A nanobody against a DUF2171 domain from Deinococcus

An arginine sits in a loop at this site, its positive charge set among aromatic rings and acidic side chains on the neighboring strands. It belongs to our target, a DUF2171 domain-containing protein from Deinococcus. Every structure and binding effect described here was computed, and however reasonable they look, none was measured.

The target sequence: MELDNDLVSGLPIICADDFIHGHAESVESEYLVTTPMEDGQRHFIPLNVVDHVDDGVYLNITSDELQQLL

The starting nanobody, 120 residues long: QVQLQESGGGLVQAGGSLRLSCAASGSIRDIVGVDWDRQAPGKQRELVATIFSSGSTEYADSVKGRFTISRDNAKNTVYLQMNSLKPEDTAVYYCNAFIILSDGDSGQYWGQGTQVTVSS

Predicted complex (target, then binder):
């Protein structure tokens, strides 16, 4: 999937269980990169779990599954 | 294994300059992103600067125009050039990086921090 930084910047990242995992900032080296999270760190999410982009960046995995990737 | 090592901290007078280095060692395929954070006593850790594998950079408003982040891919090293330093910049500076290894494993790595002290 090819994603443009302009398309994702600022959008909420929405897991398959509707949990919001911060906000997207950019795409770098096949990773969706978040803005700094509440822990003060960016998270790097593999693009292969991104389902589609609409009013948010929708992931095809749940929040628990995402946590195991991170 | 990957290790990050910060260097370049020290004591400097207000208005002075320091250059911090964050050197990554190991069998590295790609350094996807590197953040410099800082934490002063009694304060929350603050994101200072970011550089991505694309070369894109971002800075906290408090350091824009004074700090410059750069990378040397041949050395797997990221630099933070800090100019026009102020006492408010006094903190421990940490680098952290998301790195893809040669074997395909990836993860977040942190350095131990380097102290920067700016006297008035």
């Amino acid at each position: 999937m090819e994603l443009d930084n302009d398309l994702v910047s600022g959008l909420p990242i929405i897991c398959a269980d509707d949990f919001i995992h911060g906000h997207a900032e950019s795409v770098e080296s096949e990773y969706l990169v978040t803005t700094p999270m509440e822990d003060g760190q960016r998270h790097f999410i593999p693009l292969n779990v991104v389902d589609h982009v609409d009013d948010g960046v929708y992931l095809n995995i749940t929040s628990d599954e995402l946590q195991q990737l991170l | 294994q990957v290790q990050l090592q910060e260097s370049g901290g020290g004591l400097v007078q207000a208005g002075g300059s320091l250059r911090l280095s964050c050197a990554a060692s190991g069998s590295i395929r790609d350094i996807v992103g590197v953040d410099w954070d800082r934490q002063a006593p009694g304060k929350q850790r603050e994101l200072v600067a970011t550089i991505f594998s694309s070369g894109s950079t971002e800075y906290a408003d408090s350091v824009k125009g004074r700090f410059t982040i750069s990378r040397d891919n041949a050395k797997n090293t990221v630099y933070l050039q800090m100019n026009s330093l102020k006492p408010e910049d006094t903190a421990v500076y940490y680098c952290n990086a998301f790195i893809i290894l040669s074997d395909g494993d990836s993860g977040q790595y942190w350095g131990q921090g380097t102290q920067v002290t700016v006297s008035s």

Numbering runs sequentially along each chain, with no antibody scheme. In the starting model, the binder's Asp35, Thr50 and Glu58 gathered around that arginine, Arg42. Its CDR1 and CDR2 loops met the target's Glu28 and Ser29, while CDR3 lay over the target's Tyr31 and Phe44. Each variant was built on the best design so far and compared with it, and all changes were in the binder.

1. The first variant, D30E with Q108Y, was favored by the calculation. In CDR1, Glu30 kept the aspartate's hydrogen bond to the target's Ser29. In CDR3, Gln108 had only grazed the target, whereas Tyr108 rested against its His43 and Phe44 and hydrogen-bonded to the Phe44 backbone. A ring with a hydroxyl can do both jobs, which makes tyrosine the likelier contributor, though it was not tested alone. Both changes were kept.

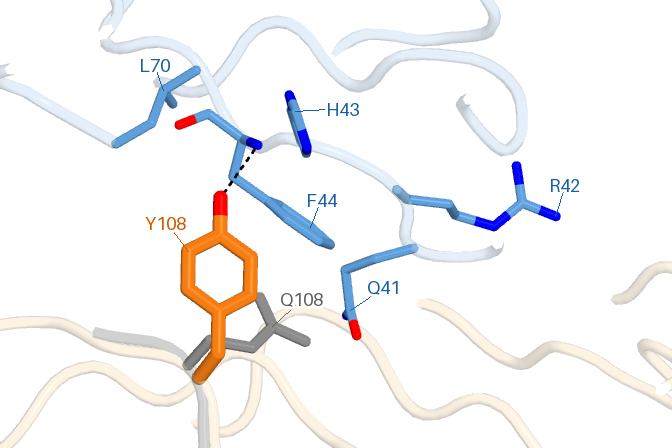
Q108Y near the target's Gln41, Arg42, His43 and Phe44, with the old side chain in gray, the new one in orange and target residues in blue. These views use one predicted model apiece and draw its polar contacts as dashes; the description keeps to bonds found in a majority of the models.

2. G33I with F52T was predicted to be very harmful, and the complex could not be modelled reliably. Phe52 in CDR2 had covered the target's Glu28, Val33, Arg42 and Phe44, a span too wide for threonine. Gly33 in CDR1 had just brushed Phe44, where isoleucine may have lacked room. Either could have been responsible, and both were dropped.

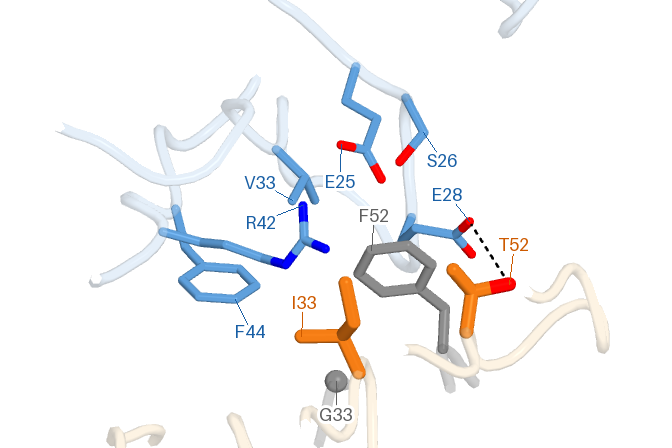
F52T and G33I near the target's Glu28, Val33, Arg42 and Phe44.

3. The calculation disfavored F52Y, S54R and N96G together. Tyr52 kept most of the ring's contacts and hydrogen-bonded to the target's Arg42, while Arg54 replaced serine's hydrogen bond to the target's Glu28 with a salt bridge. But Gly96 in CDR3 gave up asparagine's hydrogen bond to the target's Gln41. The binder's Glu58 also lost its salt bridge, and Tyr108 its His43 contact and backbone bond. Those losses may have outweighed the gains, and the variant was set aside.

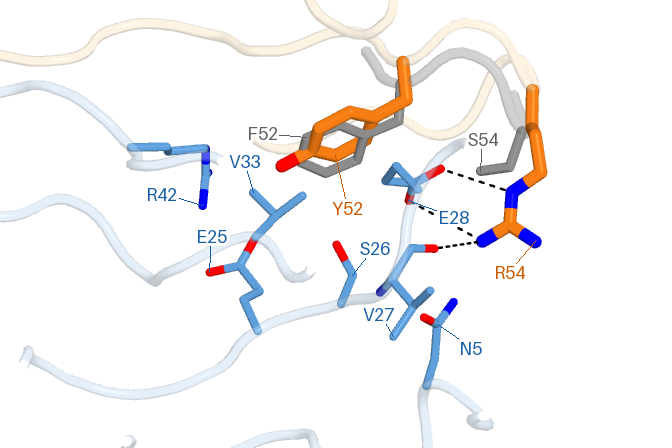
F52Y and S54R near the target's Glu28, Val33 and Arg42.

4. F52I with I100Y was strongly disfavored and yielded no dependable structure. Isoleucine is hydrophobic but lacks the flat face that Phe52 had laid against the target's Val33 and Arg42. In CDR3, tyrosine added bulk where Ile100 already met the target's Tyr31. Either could have spoiled the fit, and neither was kept.

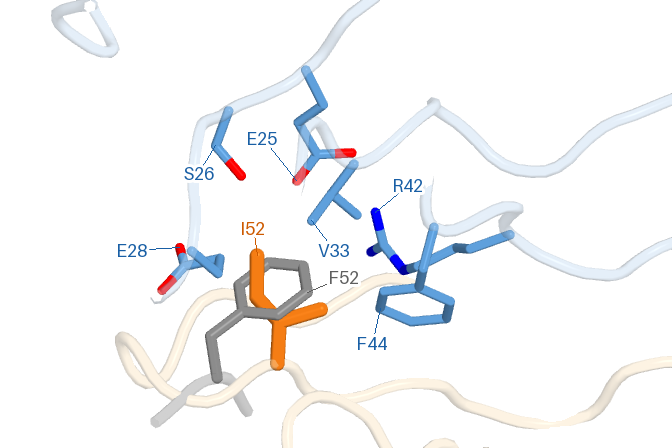
F52I near the target's Glu28, Val33, Arg42 and Phe44.

5. S56R, I100V and D103S were jointly predicted to be helpful. Ser56 in CDR2 had hardly reached the target's Glu28, but Arg56 formed salt bridges with Glu25 and Glu28 and a hydrogen bond to Ser26. A long, positive side chain suits this acidic strand and probably drove the gain. Val100 still met the target's Tyr31, and position 103 in CDR3 made no lasting contact before or after. All three were carried forward, although the binder's Glu58 lost its salt bridge to Arg42, and its Val32 and Ser53 slipped off the target's Ser29.

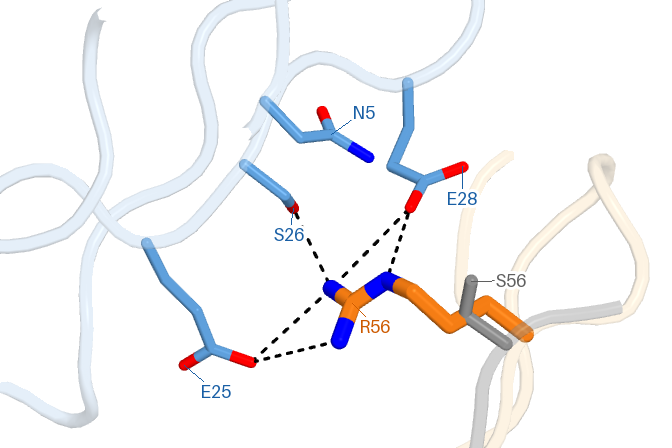
S56R beside the target's Glu25, Ser26 and Glu28.

6. For F52N with F98W, the prediction was severe harm, with no trustworthy placement of the binder. Asparagine put a small polar group where the Phe52 ring had covered the target's Val33 and its neighbors. Tryptophan enlarged the CDR3 ring that lay on the target's Tyr31 and Phe44. Earlier results cast suspicion on position 52, but the effects could not be separated, and the variant was discarded.

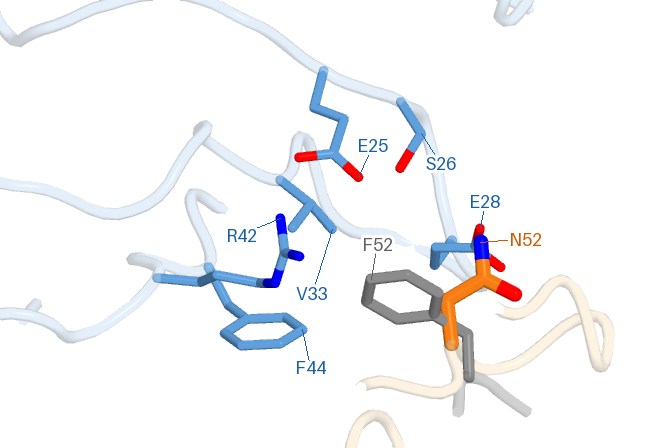
F52N near the target's Glu28, Val33, Arg42 and Phe44, with the variant laid onto the earlier design's pose.

7. G33H, S53P and Y108W were heavily disfavored as a set, leaving the binding arrangement uncertain. Histidine may have crowded the target's Phe44. Proline restricted the CDR2 backbone where Ser53 had skimmed the target's Ser29, and tryptophan lacked the hydroxyl of Tyr108, which had hydrogen-bonded to the Phe44 backbone. No single cause could be identified, and none was retained.

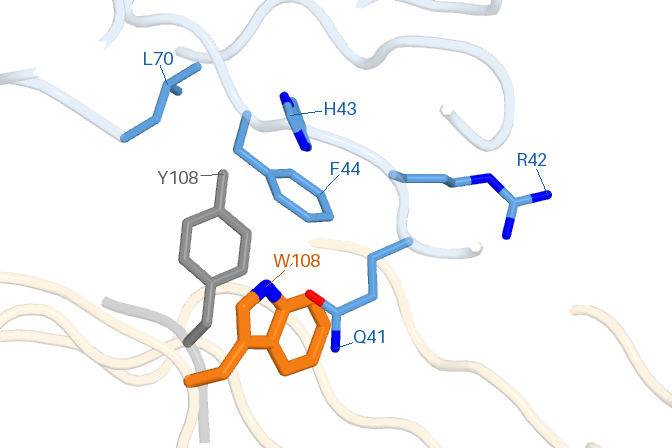
Y108W near the target's Gln41, His43 and Phe44.

8. Combining F52Y, E58H and F98A was predicted to do great harm, and no credible complex emerged. Histidine removed the negative charge of CDR2's Glu58 from beside the target's Glu25, which might have been welcome. Alanine, however, took away the ring covering the target's Tyr31 and Phe44. Since Tyr52 had been accommodated in variant 3, that missing ring was a reasonable suspect. The best design so far stood.

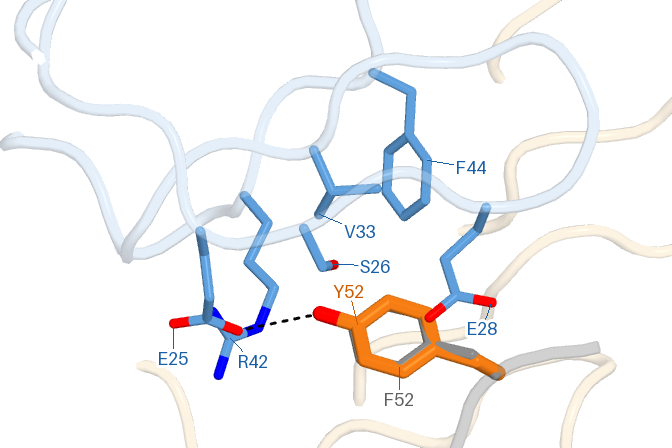
F52Y near the target's Glu28, Val33, Arg42 and Phe44.

9. G33I, T50M and Y108D were sharply disfavored by the calculation, which could not settle how the proteins met. Methionine lacked the hydroxyl through which Thr50 in CDR2 had bonded to the target's Arg42. Aspartate put a charge where the Tyr108 ring had lain against the target's Phe44, and isoleucine again added bulk near that residue. Each was a plausible liability, and all were dropped.

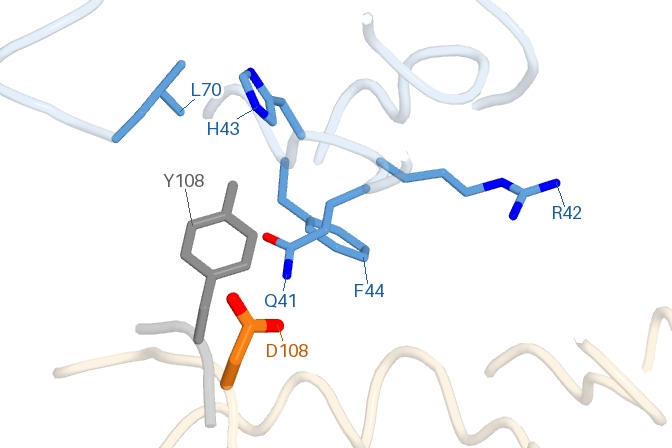
Y108D near the target's Gln41, Arg42, His43 and Phe44.

10. G33S with F98W was predicted to be helpful. Ser33 made a fuller contact with the target's Phe44 than glycine had, and Trp98 offered a broader ring to the target's Tyr31 and Phe44. The binder's Ser106 regained a hydrogen bond to Tyr31, while its Phe52 left Phe44 and Tyr108 lost its bond to that backbone. The pair probably filled this aromatic patch better, and both were kept. In hindsight, this pointed to F52N as the trouble in variant 6.

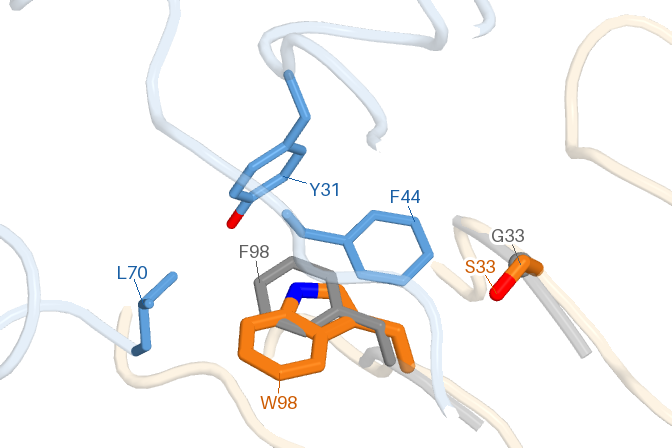
F98W and G33S beside the target's Tyr31 and Phe44.

11. The calculation favored N96R with S106A, both in CDR3. Asn96 had by then ceased to make steady contact, and the longer Arg96 reached across to lie against the target's Gln41. Ala106 gave up serine's hydrogen bond to the target's Tyr31, while the binder's Val32 regained contact with Glu28. The added reach may have mattered more than the lost bond. This became the best design so far.

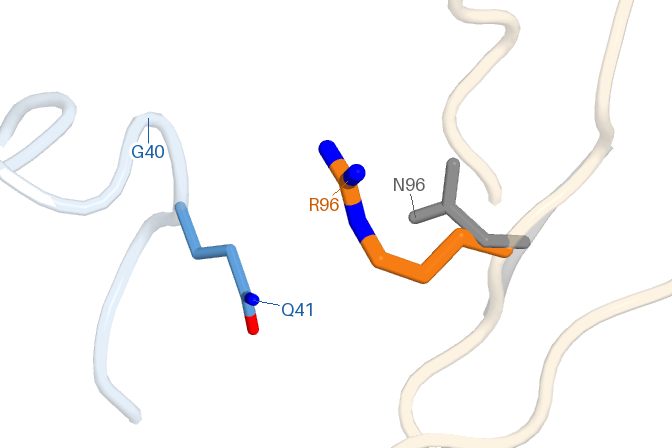
N96R beside the target's Gly40 and Gln41.

12. W98F and Y108Q, both returns to starting residues, were predicted to be very harmful. Phe98 still met the target's Tyr31 and Phe44, with a smaller ring. Tyr108 had by now settled against the target's Gln41, Arg42 and Phe44, hydrogen-bonding to the Arg42 backbone, and glutamine kept only a faint touch. Lost aromatic coverage was the likely cost, and neither reversal was adopted.

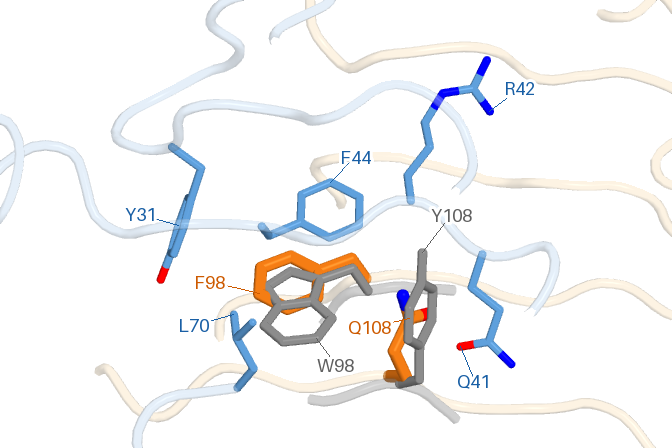
Y108Q and W98F near the target's Tyr31, Gln41, Arg42 and Phe44.

13. T50W with V100T was strongly disfavored. Trp50 leaned on the target's Arg42 but lacked threonine's hydrogen bond, and the binder's Asp35 lost its salt bridge to the same arginine. Thr100 traded valine's nonpolar contact with the target's Tyr31 for a hydrogen bond. The large ring seemed to disturb the arginine's polar partners, and the variant was set aside.

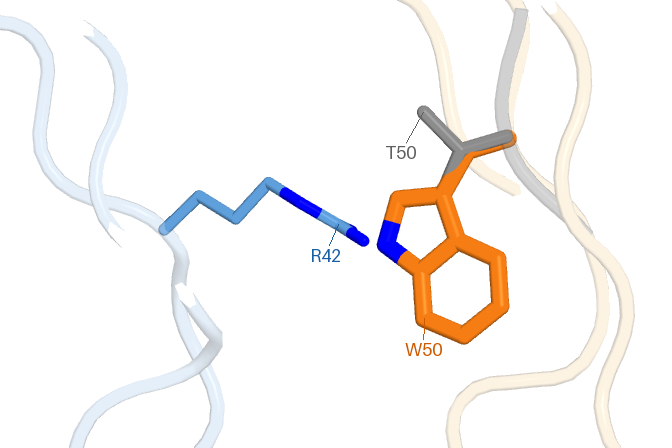
T50W beside the target's Arg42.

14. A large harmful effect was predicted for E30N with T50Y. Asn30 preserved the hydrogen bond to the target's Ser29. Tyr50 touched the target's Arg42, but again the hydrogen bond from position 50 and the salt bridge from the binder's Asp35 disappeared. Seeing this with a different companion change strengthened the case against a ring here. Neither change was kept.

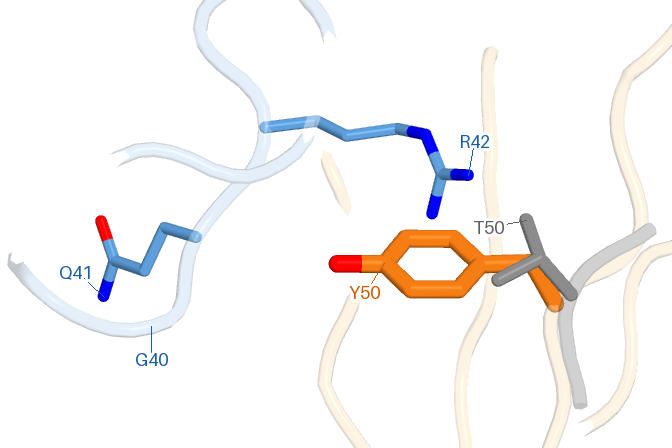
T50Y near the target's Gly40, Gln41 and Arg42.

15. W98F with Y108F was disfavored by the calculation. Phe98 still touched the target's Tyr31 and Phe44, but Phe108 retained only Phe44, losing Gln41, Arg42 and the backbone hydrogen bond. The binder's Asp35 salt bridge also went. This variant differed from variant 12 only at position 108 and suffered less, suggesting that the ring itself was worth something. It too was dropped.

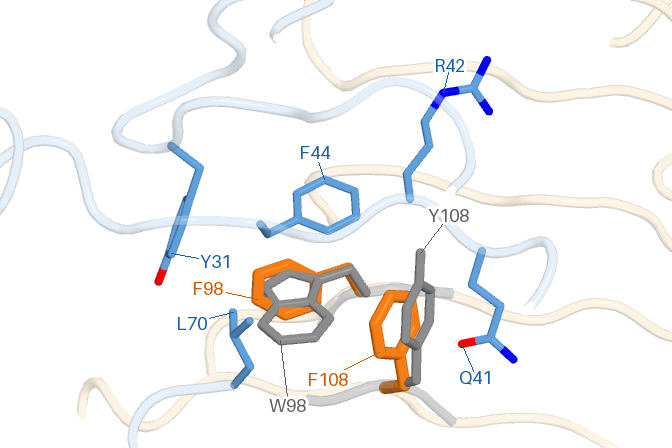
Y108F and W98F near the target's Tyr31, Gln41, Arg42 and Phe44.

16. E58L with Y108W was predicted to be severely harmful. Leu58 replaced an unfavorable charge pairing with a nonpolar contact to the target's Glu25, and Trp108 met the target's Phe44 and Gln41, hydrogen-bonding to the latter. Yet the target's Arg42 lost its contacts with the binder's Asp35, Thr50 and position 108. That probably outweighed the local gains, whichever change caused it, and both were discarded.

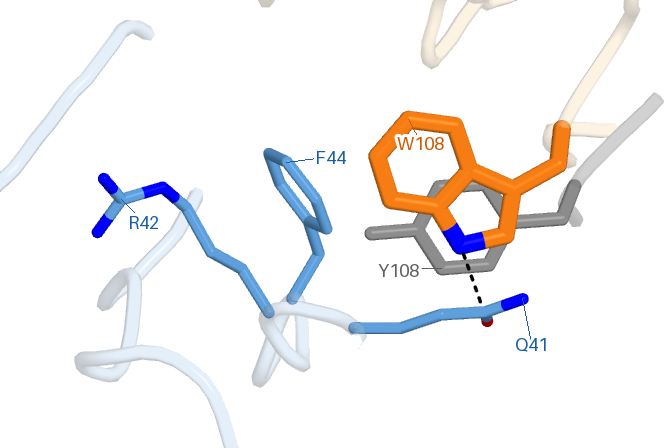
Y108W beside the target's Gln41, Arg42 and Phe44.

17. F52L, S54Y and Y108S were strongly disfavored, and the model found no convincing complex. Leucine replaced the ring over the target's Val33 and Arg42, tyrosine added bulk where Ser54 had bonded to the target's Glu28, and serine was probably too short to cover Gln41 and Phe44 as Tyr108 had. The harm could not be apportioned, and none was kept.

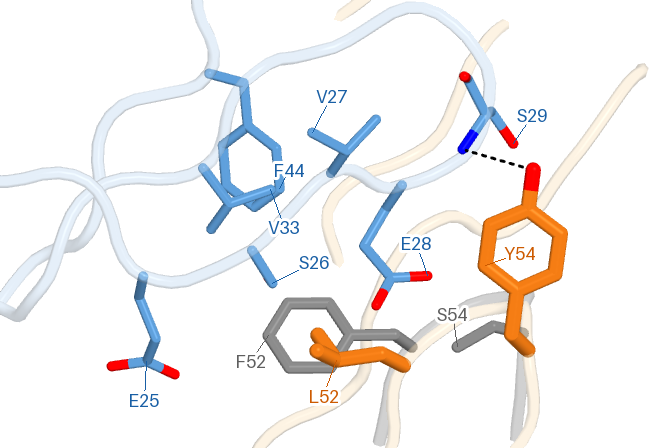
F52L and S54Y near the target's Glu28, Ser29, Val33 and Phe44.

The best design overall was variant 11, carrying D30E, G33S, S56R, N96R, F98W, I100V, D103S, S106A and Q108Y. The calculation favored it by a wide margin over the start and modelled its interface with confidence.

Its sequence: QVQLQESGGGLVQAGGSLRLSCAASGSIREIVSVDWDRQAPGKQRELVATIFSSGRTEYADSVKGRFTISRDNAKNTVYLQMNSLKPEDTAVYYCRAWIVLSSGDAGYYWGQGTQVTVSS

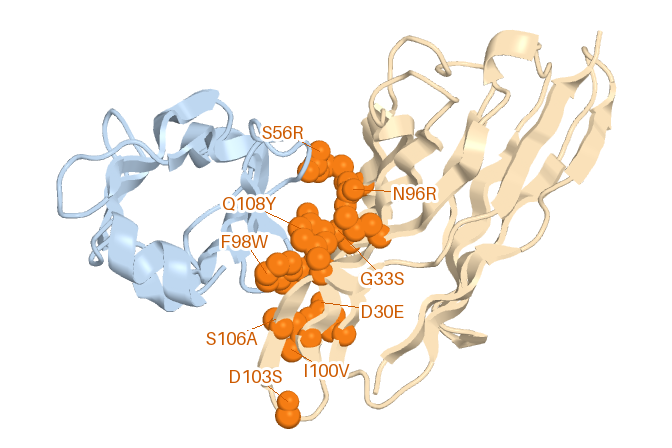
The whole final complex, with the target in pale blue, the binder in pale orange and side chains that differ from the start as orange spheres.

So what did this target want? Changes always came in groups, so the preferences at single positions are inferences. Around the target's Arg42, the predictions favored an acidic Asp35, a small hydroxyl-bearing Thr50 and the flat ring of Phe52. Over its Tyr31 and Phe44, they favored a broad Trp98, flanked by the compact Val32, Ser33 and Val100. At its Gln41 and Arg42 loop, they favored Tyr108, with both ring and hydroxyl, and the reach of Arg96. Along its acidic strand, they favored a positive Arg56 between Glu25 and Glu28, with the binder's Ser54 bonding to Glu28 and its Glu30 to Ser29.

The predictions argued against bulk at binder positions 33 and 50, against giving up the rings at 52, 98 and 108, and against any new contact bought by stripping the target's Arg42 of its polar partners.